# Nanobody mutations against a Sphingomonadales DUF2141 protein

The site on this DUF2141 domain-containing protein from Sphingomonadales is chemically mixed: aromatic rings and prolines lie among charged side chains, many on loops. A binder has to cover the nonpolar surface while accommodating the polar groups beside it. Every structure and binding effect described here is computed, not measured.

Target sequence: MIHCSARNAILLDLETDTEFASLDVTVTNIKKDEGVIRLAICRQGDDFPDCGENAVQSADLKIDLGSARAQFEDIPAGLYAVSVFHDANANGKLDTFLGMPREGYGFSTNPPFRPRAPHFSEAQIEIDGKTEAIIKLRYLL

Starting nanobody: DVQLQESGGGLVQAGGSLRLSCAASGSIRDFLIVGWWRQAPGKEREFVARIFLGIVRNLADSVKGRFTISIDSAENTLALQMNRLKPEDTAVYYCFAFSVGAYWGQGTQVTVSS

Folding the sequences together gives this model.
Amino acid sequence: MIHCSARNAILLDLETDTEFASLDVTVTNIKKDEGVIRLAICRQGDDFPDCGENAVQSADLKIDLGSARAQFEDIPAGLYAVSVFHDANANGKLDTFLGMPREGYGFSTNPPFRPRAPHFSEAQIEIDGKTEAIIKLRYLL
Amino acid sequence: DVQLQESGGGLVQAGGSLRLSCAASGSIRDFLIVGWWRQAPGKEREFVARIFLGIVRNLADSVKGRFTISIDSAENTLALQMNRLKPEDTAVYYCFAFSVGAYWGQGTQVTVSS
Repeated sequence: MIHCSARNAILLDLETDTEFASLDVTVTNIKKDEGVIRLAICRQGDDFPDCGENAVQSADLKIDLGSARAQFEDIPAGLYAVSVFHDANANGKLDTFLGMPREGYGFSTNPPFRPRAPHFSEAQIEIDGKTEAIIKLRYLL
Repeated sequence: DVQLQESGGGLVQAGGSLRLSCAASGSIRDFLIVGWWRQAPGKEREFVARIFLGIVRNLADSVKGRFTISIDSAENTLALQMNRLKPEDTAVYYCFAFSVGAYWGQGTQVTVSS
């Protein structure tokens, strides 16, 4: 429907910056029940996956039987990307083995493995209304 | 085809500071790992610091609390801030990147006099 598409584009230009939404994240494939899952929500335009102090929200998630879940409220509707990693030591340090990390990591949309971090566009999600994301951890070792 | 170039090395007295930078021919964020290794005369190259996937930092025990590793996305550089330098930090410092293979810079000399 070309007519509907044009009307929707006009409405988005007029109303987008005041809408609030929620995000429910479930992290799966967690290999150990020890430690925490560290999560950051990065906005478009900031560094990704390390948006540091600019994270919209961040959290340390408790692990329950191979999964972890968190709910985030009061997020302005828009484009975001989520990064997670499994900090099995719960001290903010990663284990190192032969120079390669042993901890799991993941990103929103579960992009395929690349020998680099994903760009924002490869992990971006639209958060609007009640949004859900399932992030499956990957372990390289 | 990946080229890494270090800068910022030199001579400094113990207790002093230096900041090393590494420029990459491609995007510094287009690697799985970026980091720093060093080699003192007559010794094997040893790990100093790395960043995994742009999000997780790890430093060798011998430099924790004194060295800081960071990425400057705007300048497309990897940096190593070295504070409270000791004579045992004397070495050639190499920028390192890993993706499908390992890439090394040419090295920059750091000499810490007592």

Numbering runs sequentially along each chain, without an antibody scheme. Each trial mutates the template, meaning the best binder so far.

## Trial 1: Positions 53 and 55

In CDR2, phenylalanine goes in place of Leu53, which packs against target Tyr105, Phe107, Arg116 and Ala117, and methionine in place of Ile55, which meets target Pro49, Asp50 and Phe85. Computationally, this binder compares unfavorably with the template. Phe53 finds no new partners and Met55 loses target Phe85, a possible cause, though neither mutation is isolated.

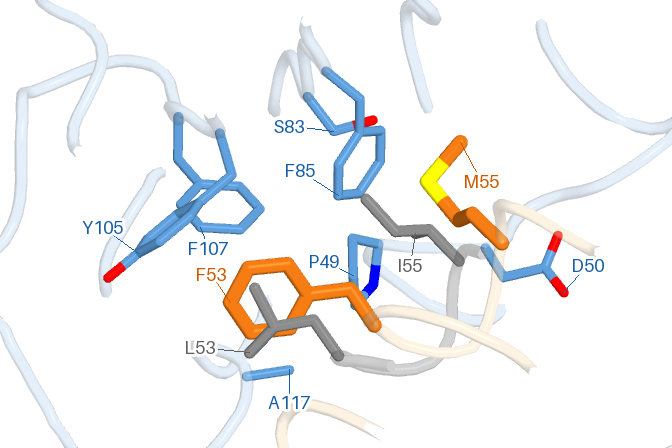
Phe53 and Met55 with target Pro49, Phe85, Tyr105 and Phe107; close-ups show old side chains in gray, new ones in orange and target residues in blue. The close-ups each come from a single predicted structure, whose polar contacts are dashed; the description keeps to bonds found in a majority of the models.

## Trial 2: Positions 55 and 102

Leucine goes in place of Ile55, still against target Pro49, Asp50 and Phe85, and serine in place of CDR3's Ala102, which has no steady contact. Predicted affinity moves upward, and both mutations enter the template. Leu55 reaches target Ser83 and Phe107 as well as Pro49 and Phe85, while Ser102 only grazes target Leu98. Leucine branches farther from the backbone than isoleucine, which plausibly suits this aromatic patch.

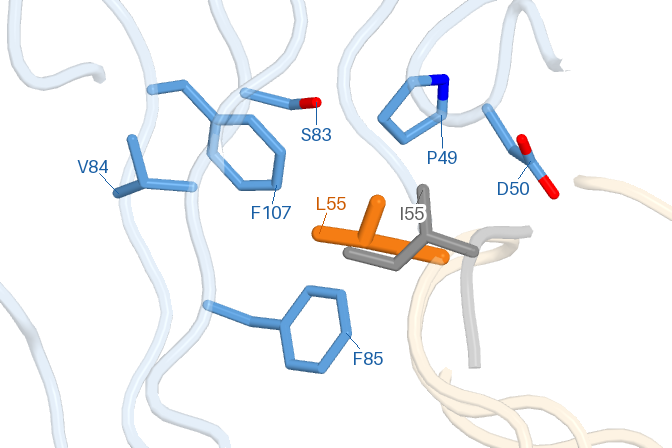
Leucine in place of Ile55, with target Pro49, Ser83, Phe85 and Phe107.

## Trial 3: Position 58

Arginine goes in place of CDR2's Asn58, which hydrogen-bonds to target Glu103. One would expect this variant to bind more tightly, and it becomes the template. The hydrogen bond becomes a salt bridge, so charge pairing likely helps. Binder Arg29 also gains hydrogen bonds to the target backbone at Phe48 and Ala117.

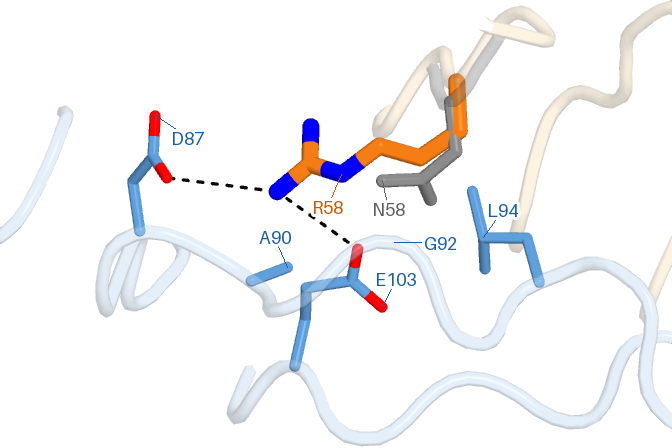
Arginine in place of Asn58, with target Leu94 and Glu103.

## Trial 4: Positions 50 and 58

Histidine goes in place of Arg50 and leucine in place of Arg58; both CDR2 arginines form salt bridges with target Glu103. Modelled engagement likely remains steady, and the template stands. His50 hydrogen-bonds to the backbone of target Gly99, and Leu58 packs against target Leu94 and Pro101. These contacts may offset the lost salt bridges.

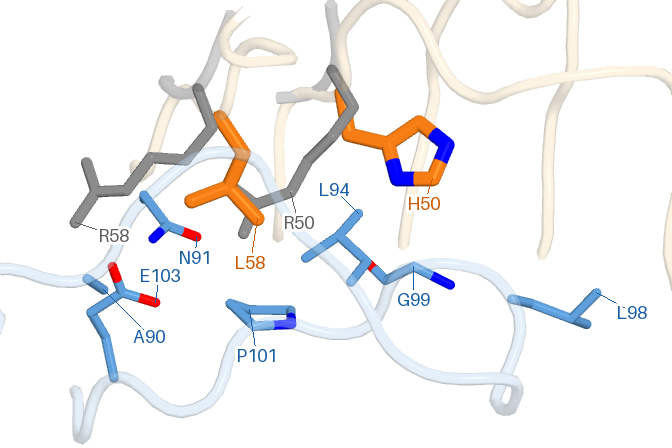
His50 and Leu58 with target Leu94, Gly99, Pro101 and Glu103.

## Trial 5: Positions 50 and 56

Methionine goes in place of Arg50, a partner of target Glu103, and leucine in place of CDR2's Val56, which touches target Phe85 and Glu103. Predicted affinity falls sharply. Met50 rests on target Pro101 and Leu56 keeps only Phe85. Both positions lose Glu103 without gaining a polar bond, which may explain the cost.

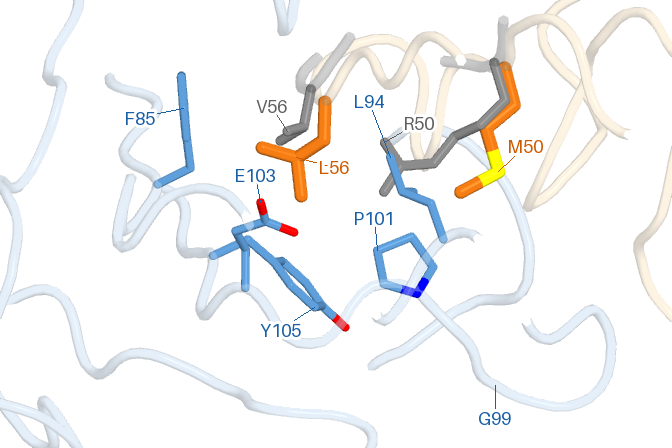
Met50 and Leu56 with target Phe85, Pro101 and Glu103.

## Trial 6: Positions 29 and 55

Glutamate goes in place of CDR1's Arg29, which pairs with target Asp47 and bonds to the backbone of Phe48 and Ala117. Isoleucine goes in place of Leu55, which spans target Pro49, Asp50, Ser83, Phe85 and Phe107. Computationally, the variant binds far less favorably. Glu29 holds no steady contact, perhaps repelled by Asp47, and Ile55 misses Ser83 and Phe107. Either could contribute.

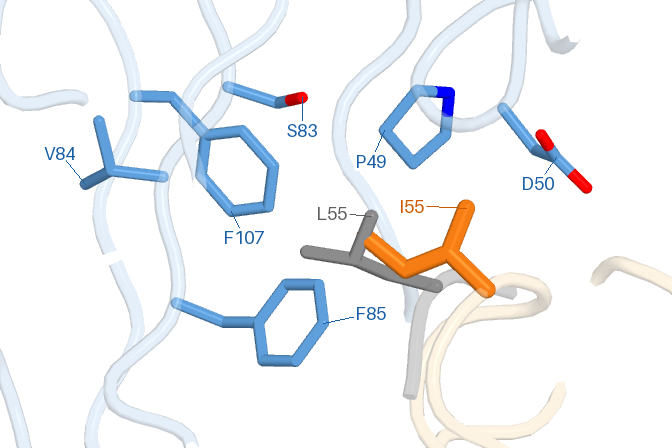
Isoleucine in place of Leu55, with target Pro49, Ser83, Phe85 and Phe107.

## Trial 7: Position 55

Arginine goes in place of Leu55, on the patch around target Phe85 and Phe107. Computed affinity moves downward. Arg55 touches target Pro49, Asp50 and Phe85 but forms no salt bridge and loses Ser83 and Phe107. Even beside an aspartate, compact nonpolar packing appears more useful here than charge.

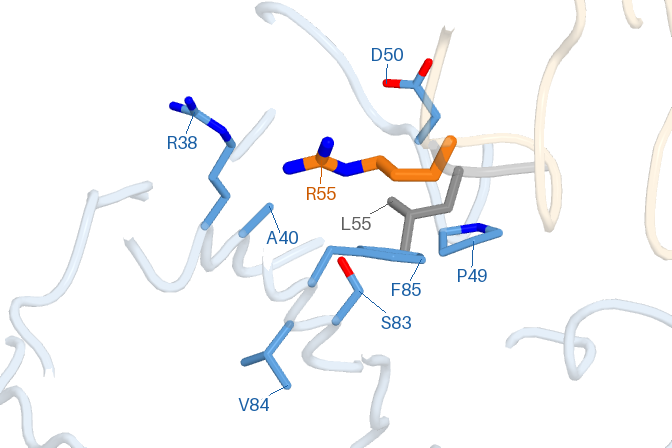
Arginine in place of Leu55, with target Pro49, Asp50 and Phe85.

## Trial 8: Positions 31 and 98

Isoleucine goes in place of CDR1's Phe31, which brushes target Pro115, Arg116 and Ala117, and tyrosine in place of CDR3's Phe98, which contacts target Leu98. Weaker binding is expected. Ile31 only grazes Arg116, and Tyr98 shifts to target Met100. Binder Arg29 and Leu32 lose their hydrogen bonds to the target backbone, suggesting that CDR1 sits differently.

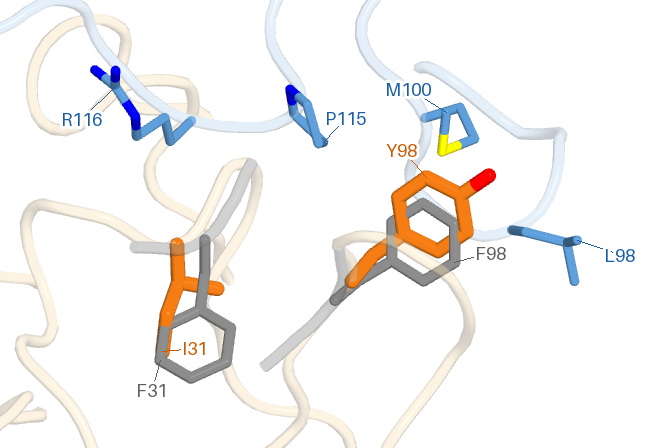
Ile31 and Tyr98 with target Leu98, Met100, Pro115 and Arg116.

## Trial 9: Positions 50 and 56

Isoleucines go in place of Arg50, salt-bridged to target Glu103, and Val56, which touches target Phe85 and Glu103. Predicted engagement likely fades. Ile50 meets target Leu94 and Ile56 retains only Phe85. As in trial 5, nonpolar packing seems not to repay the loss of Glu103, although the two positions remain confounded.

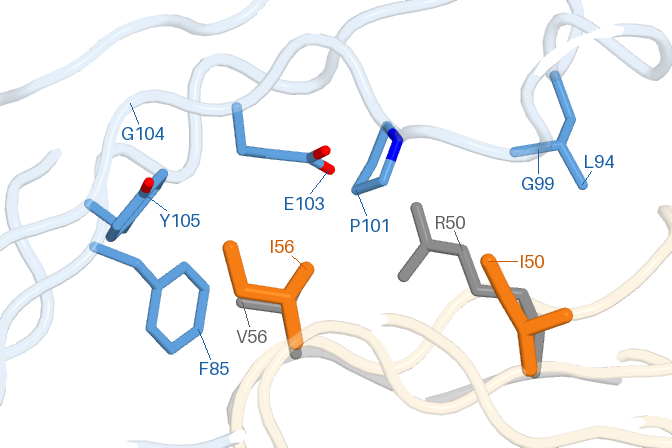
Ile50 and Ile56 with target Phe85, Leu94 and Glu103.

## Trial 10: Positions 31 and 54

Tyrosine goes in place of Phe31, lightly touching target Pro115, Arg116 and Ala117, and leucine in place of CDR2's Gly54, lightly touching target Pro49, Asp50 and Ala117. Computed affinity stays about level, so neither is kept. Tyr31 makes the same glancing contacts and Leu54 packs against Ala117. Binder Arg29 loses its salt bridge to target Asp47 but bonds to the backbone of Pro118, which may compensate.

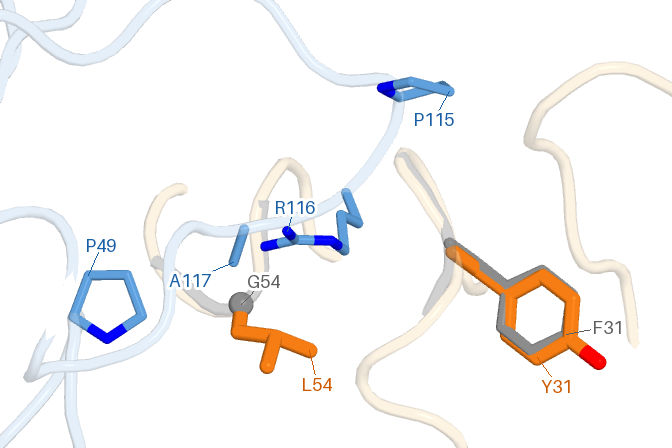
Tyr31 and Leu54 with target Pro49, Pro115, Arg116 and Ala117.

## Trial 11: Position 32

Isoleucine goes in place of CDR1's Leu32, which contacts target Phe113, Pro115 and Leu140 and shares a backbone hydrogen bond with Pro115. Computationally, the variant binds comparably, and the template is unchanged. Ile32 gives up Leu140 and the hydrogen bond, so the retained packing on Phe113 and Pro115 may be what matters.

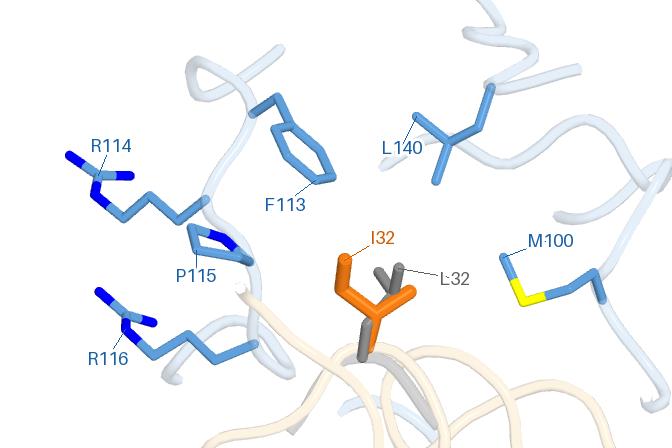
Isoleucine in place of Leu32, with target Phe113, Pro115 and Leu140.

## Trial 12: Positions 32 and 96

Methionine goes in place of Leu32, against target Phe113, Pro115 and Leu140, and tyrosine in place of CDR3's Phe96, against target Leu98. Predicted affinity does not move appreciably, and neither is retained. Met32 trades Leu140 for target Met100 and keeps the backbone bond, while Tyr96 only skims Leu98. Position 32 apparently accepts several nonpolar shapes.

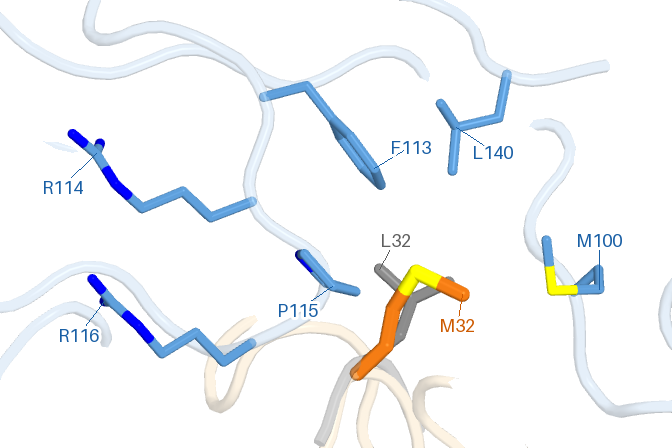
Methionine in place of Leu32, with target Met100, Phe113, Pro115 and Leu140.

## Trial 13: Position 55

Glycine goes in place of Leu55, removing the side chain that meets target Pro49, Asp50, Ser83, Phe85 and Phe107. One would expect much weaker binding. Gly55 merely brushes Asp50, and binder Arg29 and Leu32 lose their bonds to the target backbone. Leucine probably both covers the aromatic patch and steadies the wider interface.

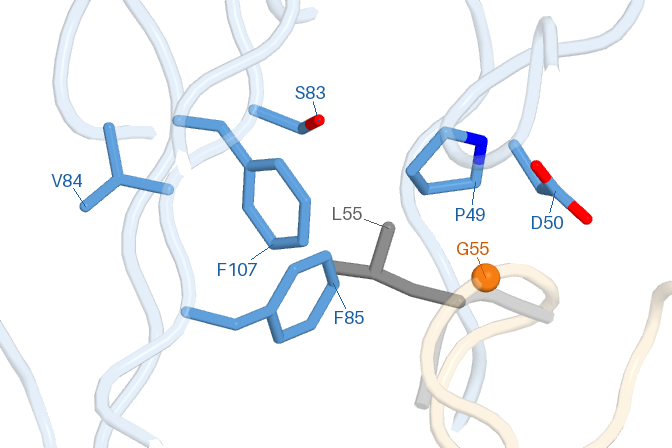
Glycine in place of Leu55, with target Pro49, Asp50, Phe85 and Phe107.

## Trial 14: Positions 53 and 57

In CDR2, valine goes in place of Leu53, now touching only target Tyr105, and histidine in place of Arg57, salt-bridged to target Asp50. Modelled engagement likely intensifies, and both mutations join the template. Val53 contacts target Tyr105 and Phe107, and His57 hydrogen-bonds to Asp50. The smaller valine may nestle better against these rings, but credit cannot be divided.

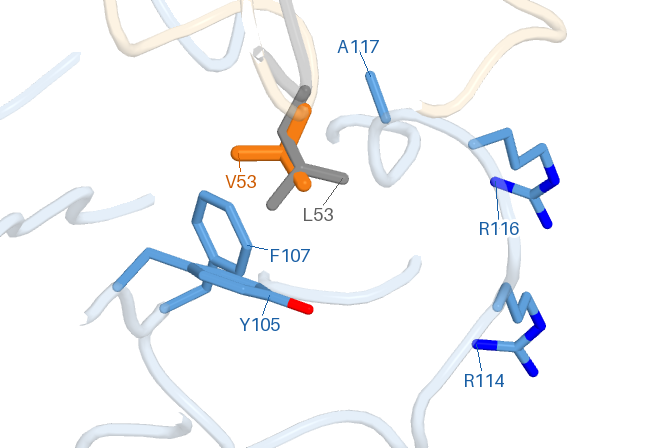
Valine in place of Leu53, with target Tyr105 and Phe107.

## Trial 15: Positions 29 and 58

Aspartate goes in place of Arg29, bonded to target Asp47 and the Phe48 backbone, and alanine in place of Arg58, now only skimming target Lys93 and Glu103. Predicted affinity falls. Asp29 just grazes target Arg116 and Ala117, Ala58 has no steady contact, and binder Ser73 loses its hydrogen bond to Asp47. As in trial 6, an acid near Asp47 is a plausible liability.

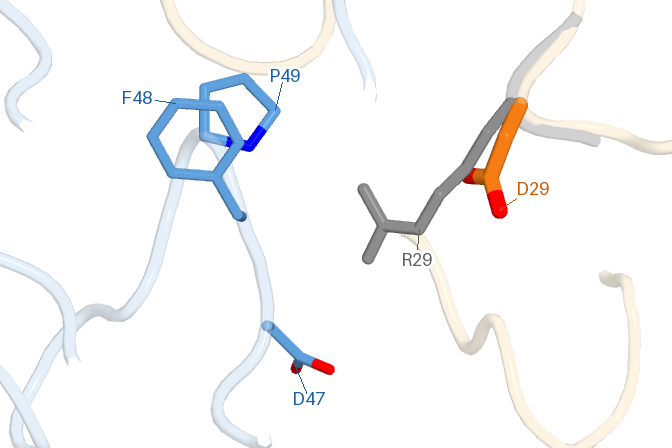
Aspartate in place of Arg29, with target Asp47, Phe48 and Pro49.

## Trial 16: Positions 54 and 99

Methionine goes in place of Gly54, which brushes target Pro49, Asp50 and Ala117, and isoleucine in place of CDR3's Ser99, which brushes target Pro115. Computationally, this binder compares very unfavorably with the template. Met54 packs against Pro49 and Ala117, and Ile99 against Pro115. However, binder Arg29 loses its salt bridge, and binder Leu32 loses target Phe113 and its backbone bond. The added bulk may displace CDR1, though position 54 tolerates leucine in trial 10.

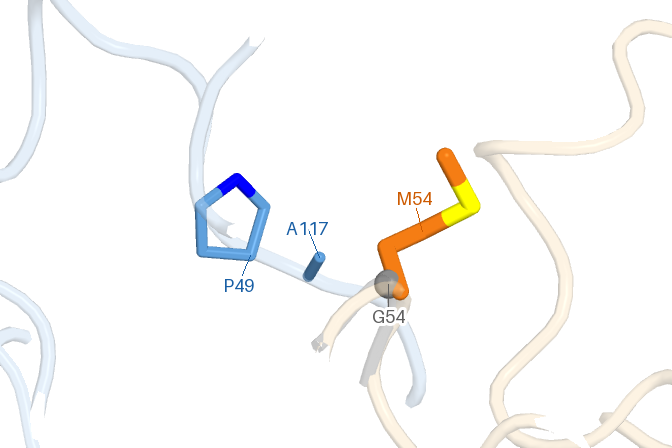
Methionine in place of Gly54, with target Pro49 and Ala117.

## The resulting design

The trial 14 design is best overall, carrying Val53, Leu55, His57, Arg58 and Ser102. It is predicted to bind far better than the starting nanobody, with a confidently modelled interface.

Final nanobody: DVQLQESGGGLVQAGGSLRLSCAASGSIRDFLIVGWWRQAPGKEREFVARIFVGLVHRLADSVKGRFTISIDSAENTLALQMNRLKPEDTAVYYCFAFSVGSYWGQGTQVTVSS

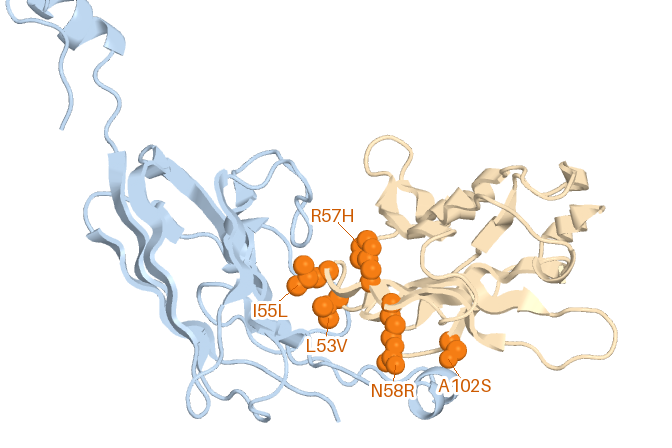
The final complex, with the target in pale blue, the binder in pale orange and side chains that differ from the start as orange spheres.

## What this target asks of a binder

The predictions favor a nonpolar CDR2 core: leucine at binder position 55 against target Phe85 and Phe107, with Phe52 and Val53 against target Tyr105. Leucine, isoleucine or methionine at binder position 32 can cover target Phe113 and Pro115.

Around that core, they favor polar partners for the target's acids: binder Arg29 and framework Ser73 for Asp47, His57 for Asp50, and Arg50 for Glu103. Arginine is preferred to asparagine at position 58, although its final contacts are light and a His50–Leu58 pairing does about as well.

They disfavor glycine or arginine at binder position 55. On evidence from paired mutations, they also argue against an acid at 29, a nonpolar residue at 50 combined with a larger one at 56, and added bulk at both 54 and 99.